# Nanobody variants against an OmpA family protein

Target, an OmpA family protein from Sphingobacteriaceae: MIRPFFYAVLVTCTVLLSCKSKKNIADSSVASQPASDVQYDAYRNKLPNTQVVRSEQSIKVTFDSEILFPTNSSYLTEKAKADIKKLAEVIKQQGDVKIVIEGHSDKTGTPEYNKWLSEKRAVSVKATLVSHGLTESSISTTGYGDTKPIADNRTPEGRAKNRRVELTITPVQ

Starting nanobody, numbered sequentially like the target: EVQLVESGGGVVQPGGSLRLSCVASRIIFSLADMAWYRQTPGNQRDWLATITSEGRTFYADSVKGRFTVSRDNAKNTVYLQMNSLRPEDTALYYCRDNNNNYWGQGTLVTVSS

Folding the sequences together gives this model.
Amino acid sequence: MIRPFFYAVLVTCTVLLSCKSKKNIADSSVASQPASDVQYDAYRNKLPNTQVVRSEQSIKVTFDSEILFPTNSSYLTEKAKADIKKLAEVIKQQGDVKIVIEGHSDKTGTPEYNKWLSEKRAVSVKATLVSHGLTESSISTTGYGDTKPIADNRTPEGRAKNRRVELTITPVQ
Amino acid sequence: EVQLVESGGGVVQPGGSLRLSCVASRIIFSLADMAWYRQTPGNQRDWLATITSEGRTFYADSVKGRFTVSRDNAKNTVYLQMNSLRPEDTALYYCRDNNNNYWGQGTLVTVSS
Repeated sequence: MIRPFFYAVLVTCTVLLSCKSKKNIADSSVASQPASDVQYDAYRNKLPNTQVVRSEQSIKVTFDSEILFPTNSSYLTEKAKADIKKLAEVIKQQGDVKIVIEGHSDKTGTPEYNKWLSEKRAVSVKATLVSHGLTESSISTTGYGDTKPIADNRTPEGRAKNRRVELTITPVQ
Repeated sequence: EVQLVESGGGVVQPGGSLRLSCVASRIIFSLADMAWYRQTPGNQRDWLATITSEGRTFYADSVKGRFTVSRDNAKNTVYLQMNSLRPEDTALYYCRDNNNNYWGQGTLVTVSS
């Protein structure tokens, strides 16, 4: 993890005019303003057809499960592998990060099956990221099954939104 | 390279039974989660059942109660017992190792009166 180089302000008024307007190269606490517009734009520009949201000190990328996996499978399609490769490329350009991958399902099927499949899906995404050079220990996975819905499971549209894999990518300070 | 060989398909009357086998090689079978799928012409492969490495089983609603998946780790084999077969069960049946990108060649089941 690289510590942010805090700025030397340089400056200060040497003859009074040695002052620099921007002096402080702050530690990660200052650099931890919302994930920068540059970081956010990098994810959005490289990952078409995903949801990318800034959240606190991190970037959240959400994939619909139907884009990544065949029905009732944890095996990534070839197109999905290409999309995850693009994600890995963006992540590697952003420096050291911590990644949390969370698998989610709709309420179709039993809770035990949904939890098992959602975990296997998160693990498949992790394995593909690692195969493209990310560090295994920087990535954690959890399958939540149907316990964290974001939409109404009684409608087909809601169930489609619930079937997803979320990746939260947080810079390491 | 992983190799999956399905067998046991054939022609059967409605209401009949068949037992499919899938022999896997070049995998650590005892650690594999194995699944059965079927495909009719012009359609995607439909998932039917999964048996985990620990022996837990999961079924699609369309076959629950009629089909039973099982495994024999000593023979590197996964089985699908199919009972109460219907004409709509006519399909090419595949096994799969859920942890790999390998399919077998499939075995044909025809249910006809």

All structures and outcomes below came from structure prediction rather than measurement, and real binding may differ.

## Across the CDR loops

The first variant, F58Y+R96F+N98I+N101L, was disfavored by the calculation relative to the starting nanobody. It added a hydroxyl to the ring at binder position 58 in CDR2 and made the polar CDR3 much more hydrophobic. Neither design could be placed reliably on the target, so contacts offered no explanation. The start remained the running best.

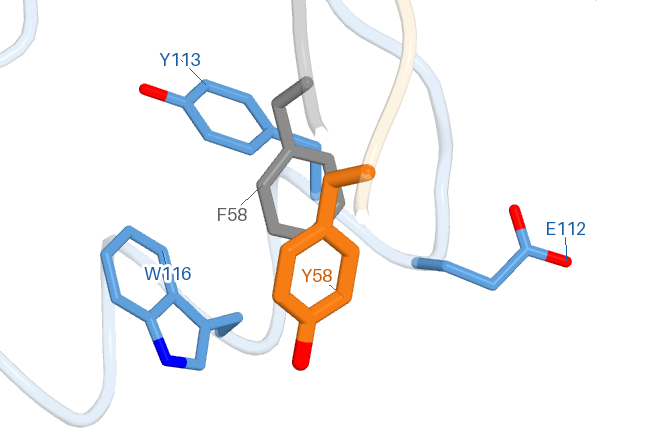
F58Y near target E112, Y113 and W116, with the old side chain in gray, the new one in orange and target residues in blue. Each close-up shows one of several predicted models, with close polar atoms joined by dashes; the text counts only contacts that most of the models share.

The calculation also disfavored T52L+R56Y+F58Y+N100L. These swaps put leucines and tyrosines into CDR2 and CDR3 and removed a positive charge. Such side chains can bury a good deal of surface, but no dependable binding mode emerged.

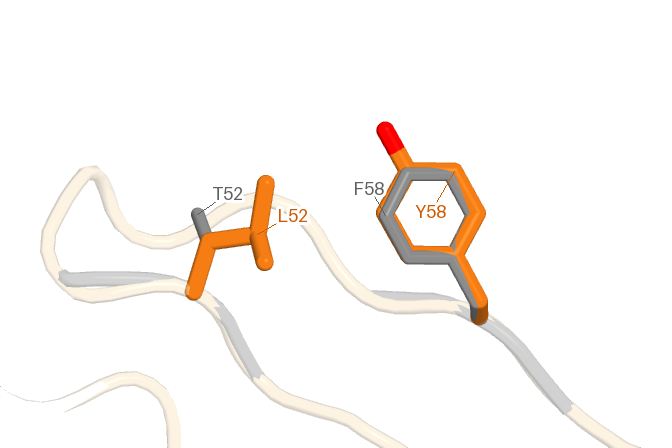
The F58Y and T52L swaps, with no target residue close enough to draw.

F58I on its own was disfavored. It exchanged the flat CDR2 ring for a smaller, branched hydrocarbon, and the nanobody's position stayed uncertain.

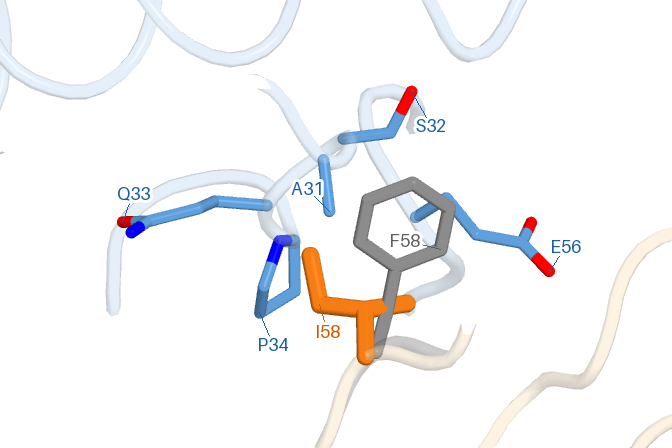
F58I with target A31, S32, Q33, P34 and E56.

D33E+T50F+R96M+N98W was likewise disfavored against the start. It lengthened an acid in CDR1, added large rings to CDR2 and CDR3, and replaced an arginine with neutral methionine. Without a credible complex, no single swap could be blamed.

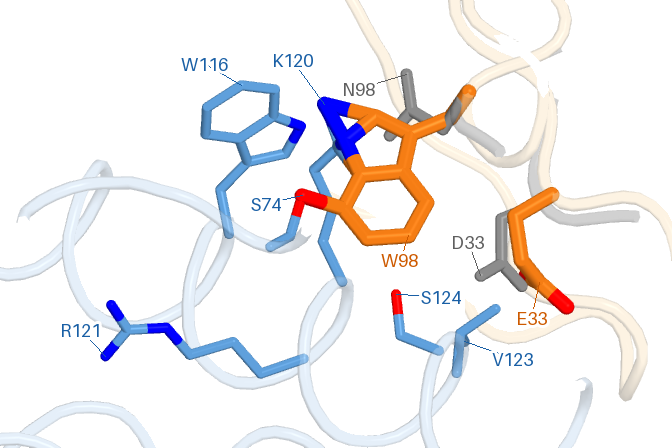
N98W and D33E with target S74, W116, K120, R121, V123 and S124.

With F58M, the calculation again favored the starting nanobody. Methionine kept the position hydrophobic and made it more flexible, but the placement remained unresolved.

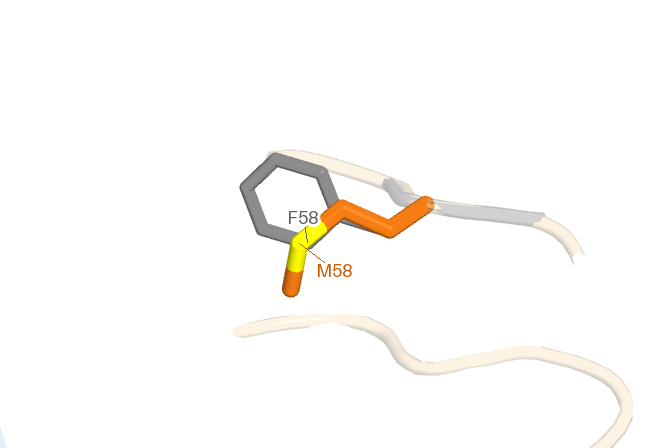
F58M, with no target residue within drawing range.

## CDR3 position 98 and CDR2 position 50

N98D was strongly favored and became the running best. Turning this CDR3 amide into an acid of almost the same shape gave the nanobody a credible place on the target. The backbone of binder D98 hydrogen-bonded to target S73, and binder R96 to the backbone of target T71 in the same loop. On a neighboring target helix, binder D33, T50, T52 and F58 gathered around W116, while D33 also formed a salt bridge with target K120.

Because D98 bonded through its backbone, that bond alone did not explain why aspartate helped. The new charge may have steadied CDR3 in a shape that suited the target loop.

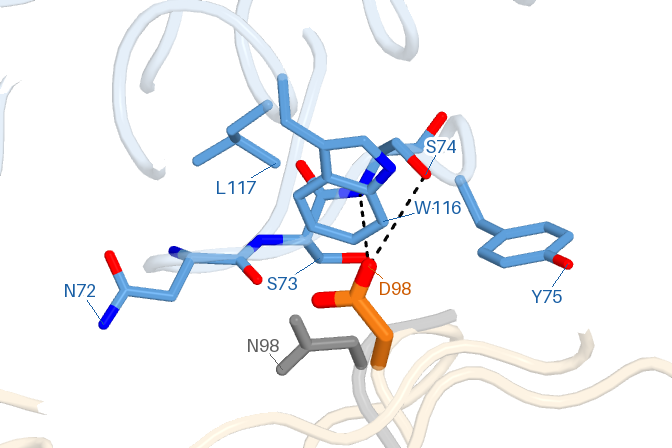
N98D with target N72, S73, S74, Y75, W116 and L117.

T50V was disfavored relative to the N98D design. Valine has a methyl group where threonine has a hydroxyl, and both residues rested against target W116. The visible losses were in CDR3, where the hydrogen bonds from binder R96 to target T71 and from the D98 backbone to target S73 disappeared. In this background, the CDR2 swap seemed to shift how the nanobody met the loop.

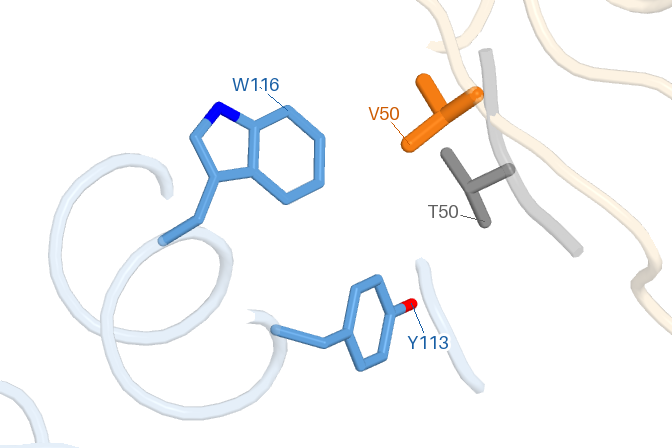
T50V beside target Y113 and W116.

## Side chains around the paratope

The calculation strongly disfavored T52I+F58R+D98M+N99V. In the running best, binder T52 lay against target W116, F58 covered target E112, Y113 and W116, and N99 grazed target Y75. The variant put a charge in place of the F58 ring and removed the acid at 98, and it could no longer be placed with confidence. Either change was a plausible cause, but neither was separated from the rest.

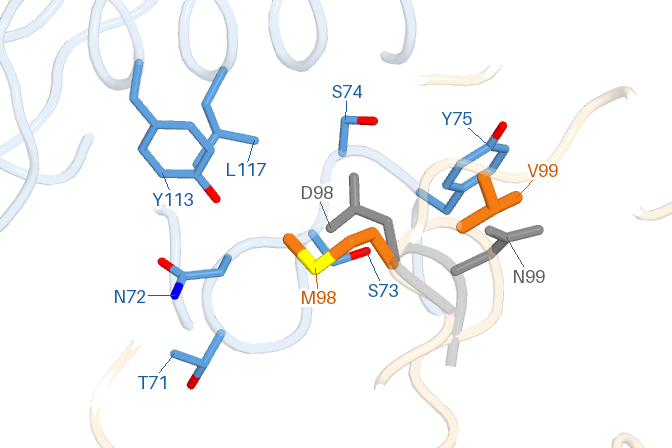
D98M and N99V with the target loop from T71 to Y75, plus Y113 and L117.

L31F+D33M+T50S+F58W was also heavily disfavored. Binder L31 had made no lasting contact, whereas D33, T50 and F58 all touched target W116. Methionine could not reproduce the salt bridge from D33 to target K120, serine offered less packing surface, and tryptophan needed more room than phenylalanine. Some mix of these effects may explain why the binding mode became uncertain.

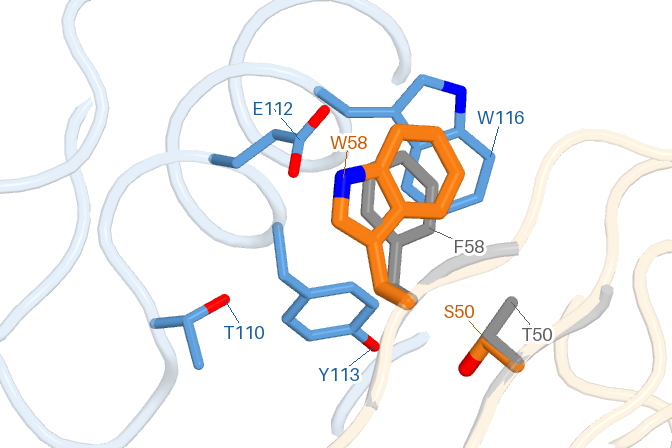
F58W and T50S with target T110, E112, Y113 and W116.

Next came L31F+D33H+R96K+N99D, which the calculation disfavored by a wide margin. Histidine removed the negative charge facing target K120, and lysine kept the charge at binder 96 but lacked the guanidinium group that had been available to the target T71 backbone. The variant had no reliable placement, and the share of each swap in that loss was unknown.

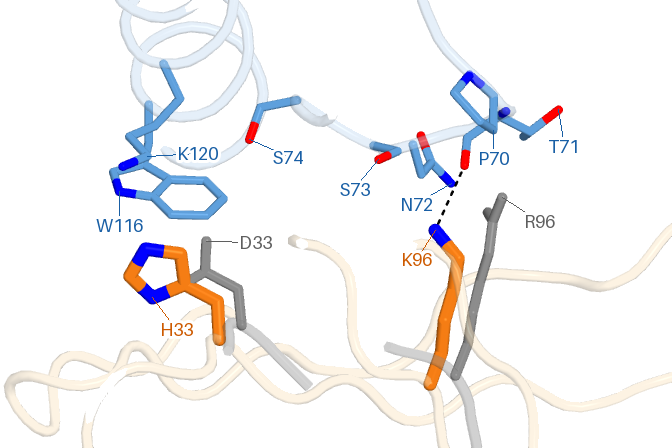
R96K and D33H with target P70 to S74, W116 and K120.

## CDR3 position 96 and the CDR2 loop

R96M alone was disfavored. Binder R96 had hydrogen-bonded to the backbone of target T71, whereas methionine, with no donor on its side chain, only brushed target S73. Binder D98 switched from its backbone to its side chain to bond with S73. That exchange apparently did not make up for the loss in this background.

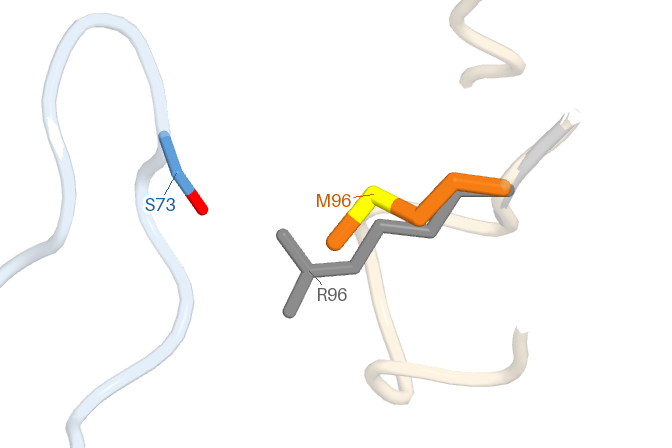
R96M next to target S73.

The calculation disfavored E54D as well, leaving the N98D design as the running best. The swap shortened a CDR2 acid by one methylene. Neither residue had a persistent partner on the target, so the contacts did not account for the result.

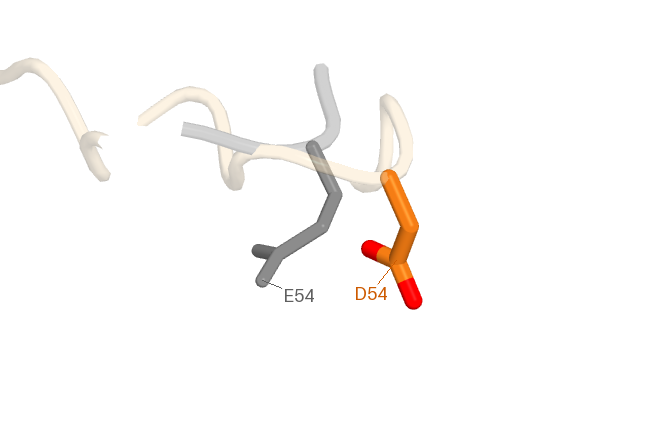
E54D, with no target residue near enough to show.

T50V+T52P+R96M+N99I was favored, and all four swaps were carried forward with N98D. Binder V50 and P52 lay against target W116 as the threonines had, now presenting nonpolar surfaces to its ring, and binder E54 gained a hydrogen bond to W116. In CDR3, M96 gave up the bond to target T71 and only skimmed S73, which D98 now bound through its side chain. I99 touched target Y75 as lightly as asparagine had.

T50V and R96M had each been disfavored alone, so their effects evidently depended on the other swaps. Proline may have stiffened CDR2 in a useful shape, but no variant isolated it.

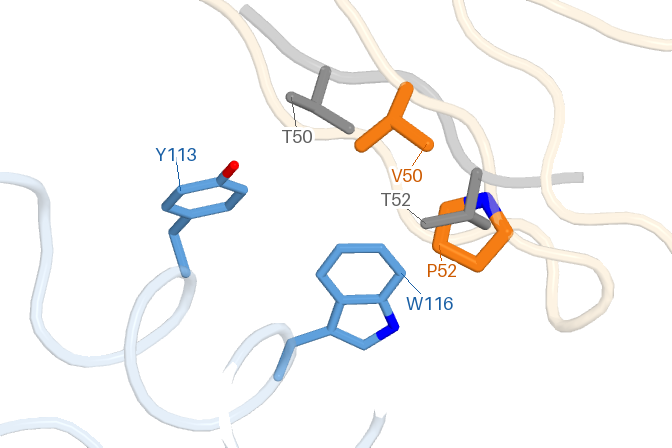
T50V and T52P beside target Y113 and W116.

Applied to this new running best, E54D was favored and was kept. The shorter acid lost the hydrogen bond from binder E54 to target W116 and found no stable contact of its own, but binder R56 now settled against W116. An arginine can lie well along an aromatic ring, and the shorter neighbor may have made room for it. The same swap had been disfavored earlier, when no such contact appeared, so its value seemed to depend on the surrounding design.

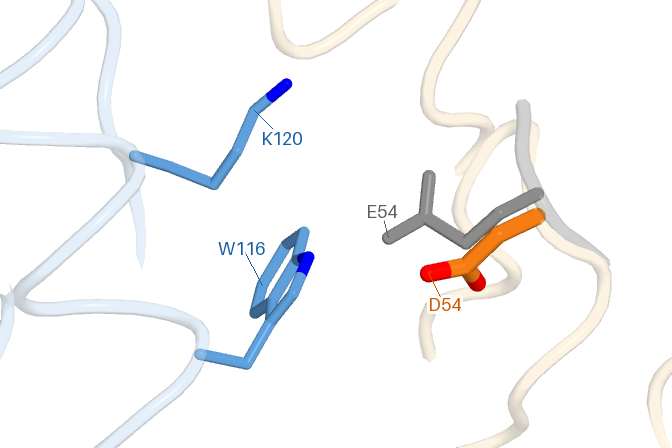
E54D with target W116 and K120.

## CDR3 positions 99 and 100, and CDR2 position 58

I99W was neither favored nor disfavored, and isoleucine stayed. Binder I99 had made only glancing contact with target Y75 and K120, while the larger tryptophan reached target V123, S124 and A127. The extra packing brought no net predicted gain, perhaps because it lay at the edge of the site.

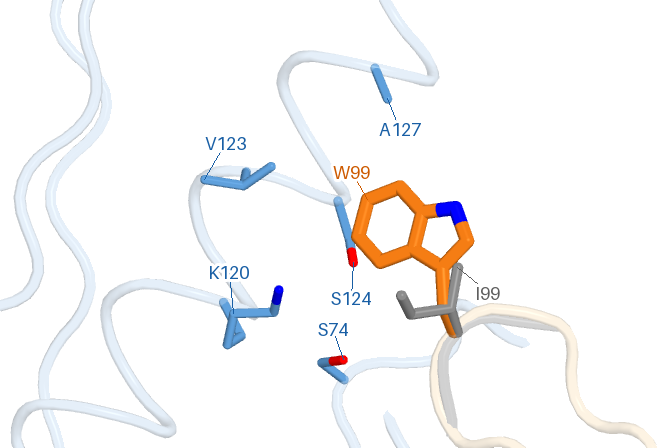
I99W with target S74, K120, V123, S124 and A127.

The calculation strongly disfavored N100M. Both asparagine and methionine at this binder position only grazed target Y75, so direct contacts did not explain so large a change. Asparagine often supports tight turns, and it may have helped hold the shape of CDR3.

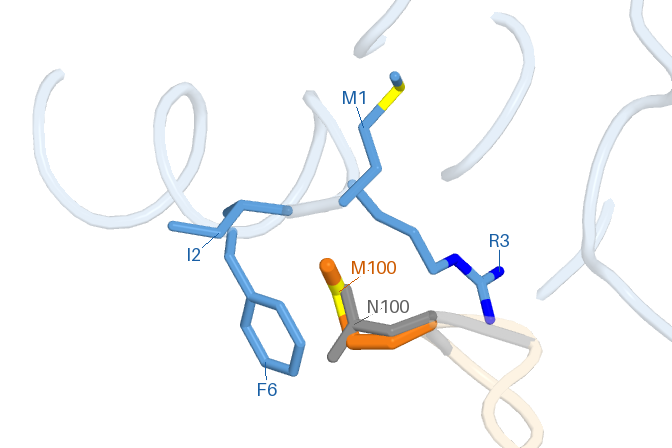
N100M with target M1, I2, R3 and F6.

F58V was sharply disfavored. The binder's phenylalanine had spanned target E112, Y113 and W116, and with valine the nanobody lost its reliable placement. Since this was a single swap, it pointed directly to position 58. A short, branched side chain probably could not cover the helix surface as the ring did.

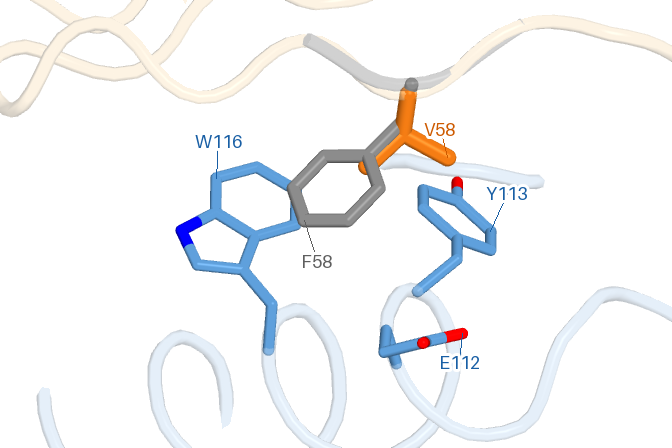
F58V facing target E112, Y113 and W116.

For I99R, the calculation showed no real preference, and the swap was not kept. Arginine retained the faint contact with target Y75 and lost the one with target K120. Together with I99W, this suggested that binder position 99 was exposed enough to accept very different side chains.

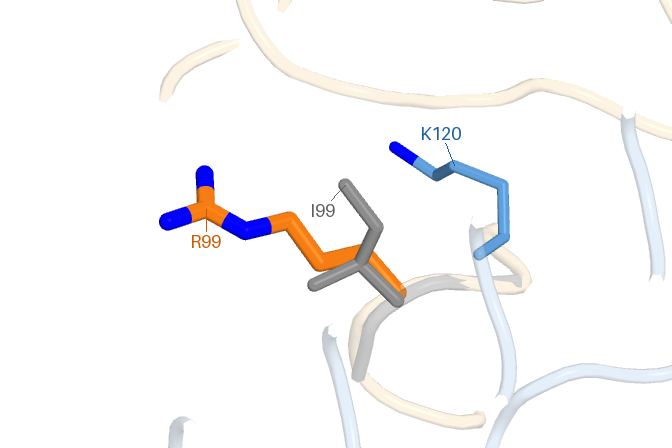
I99R near target K120.

## The whole interface

The best design overall carried T50V+T52P+E54D+R96M+N98D+N99I. The calculation strongly favored it over the start, although its predicted interface was only moderately confident.

Final nanobody: EVQLVESGGGVVQPGGSLRLSCVASRIIFSLADMAWYRQTPGNQRDWLAVIPSDGRTFYADSVKGRFTVSRDNAKNTVYLQMNSLRPEDTALYYCMDDINNYWGQGTLVTVSS

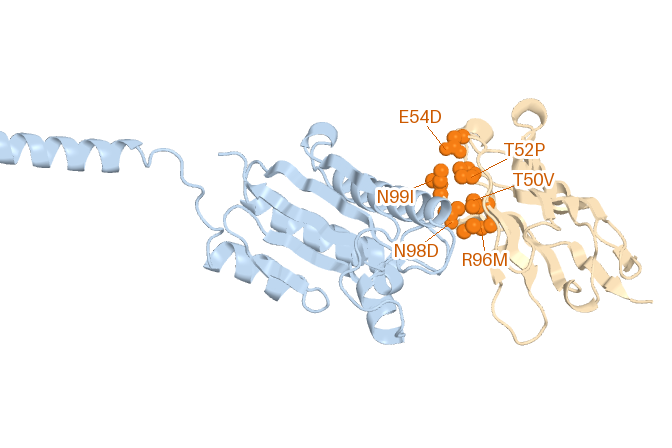
The final complex, with the target in pale blue, the binder in pale orange and side chains that differ from the start as orange spheres.

## What the predictions favored at this site

On the target helix, the predictions favored a binder that surrounded W116, with D33, V50, P52, R56 and F58 all lying against it. Phenylalanine was the preferred residue at binder 58, where it also covered target E112 and Y113, and every variant that replaced it was disfavored. The acid at binder 33 paired with target K120, though it was never changed alone. Small nonpolar residues at 50 and 52 were favored as part of a combination, and the shorter acid at 54 only once that combination was present.

On the target loop, the predictions favored aspartate at binder 98, the single swap behind the clearest gain. In the final design it hydrogen-bonded to target S73 and to both the side chain and backbone of S74. Binder N101 rested on target Y75, and framework W47 linked loop and helix by contacting target N72 and Y113. Methionine at binder 96 was accepted only alongside other swaps, while position 99 tolerated isoleucine, tryptophan or arginine.

The predictions argued against shrinking F58, replacing N100 with methionine, and making combined swaps that removed the acid at 33 or 98. Adding hydrophobic bulk was not enough by itself. The calculation favored close packing around target W116 together with polar partners for S73, S74 and K120.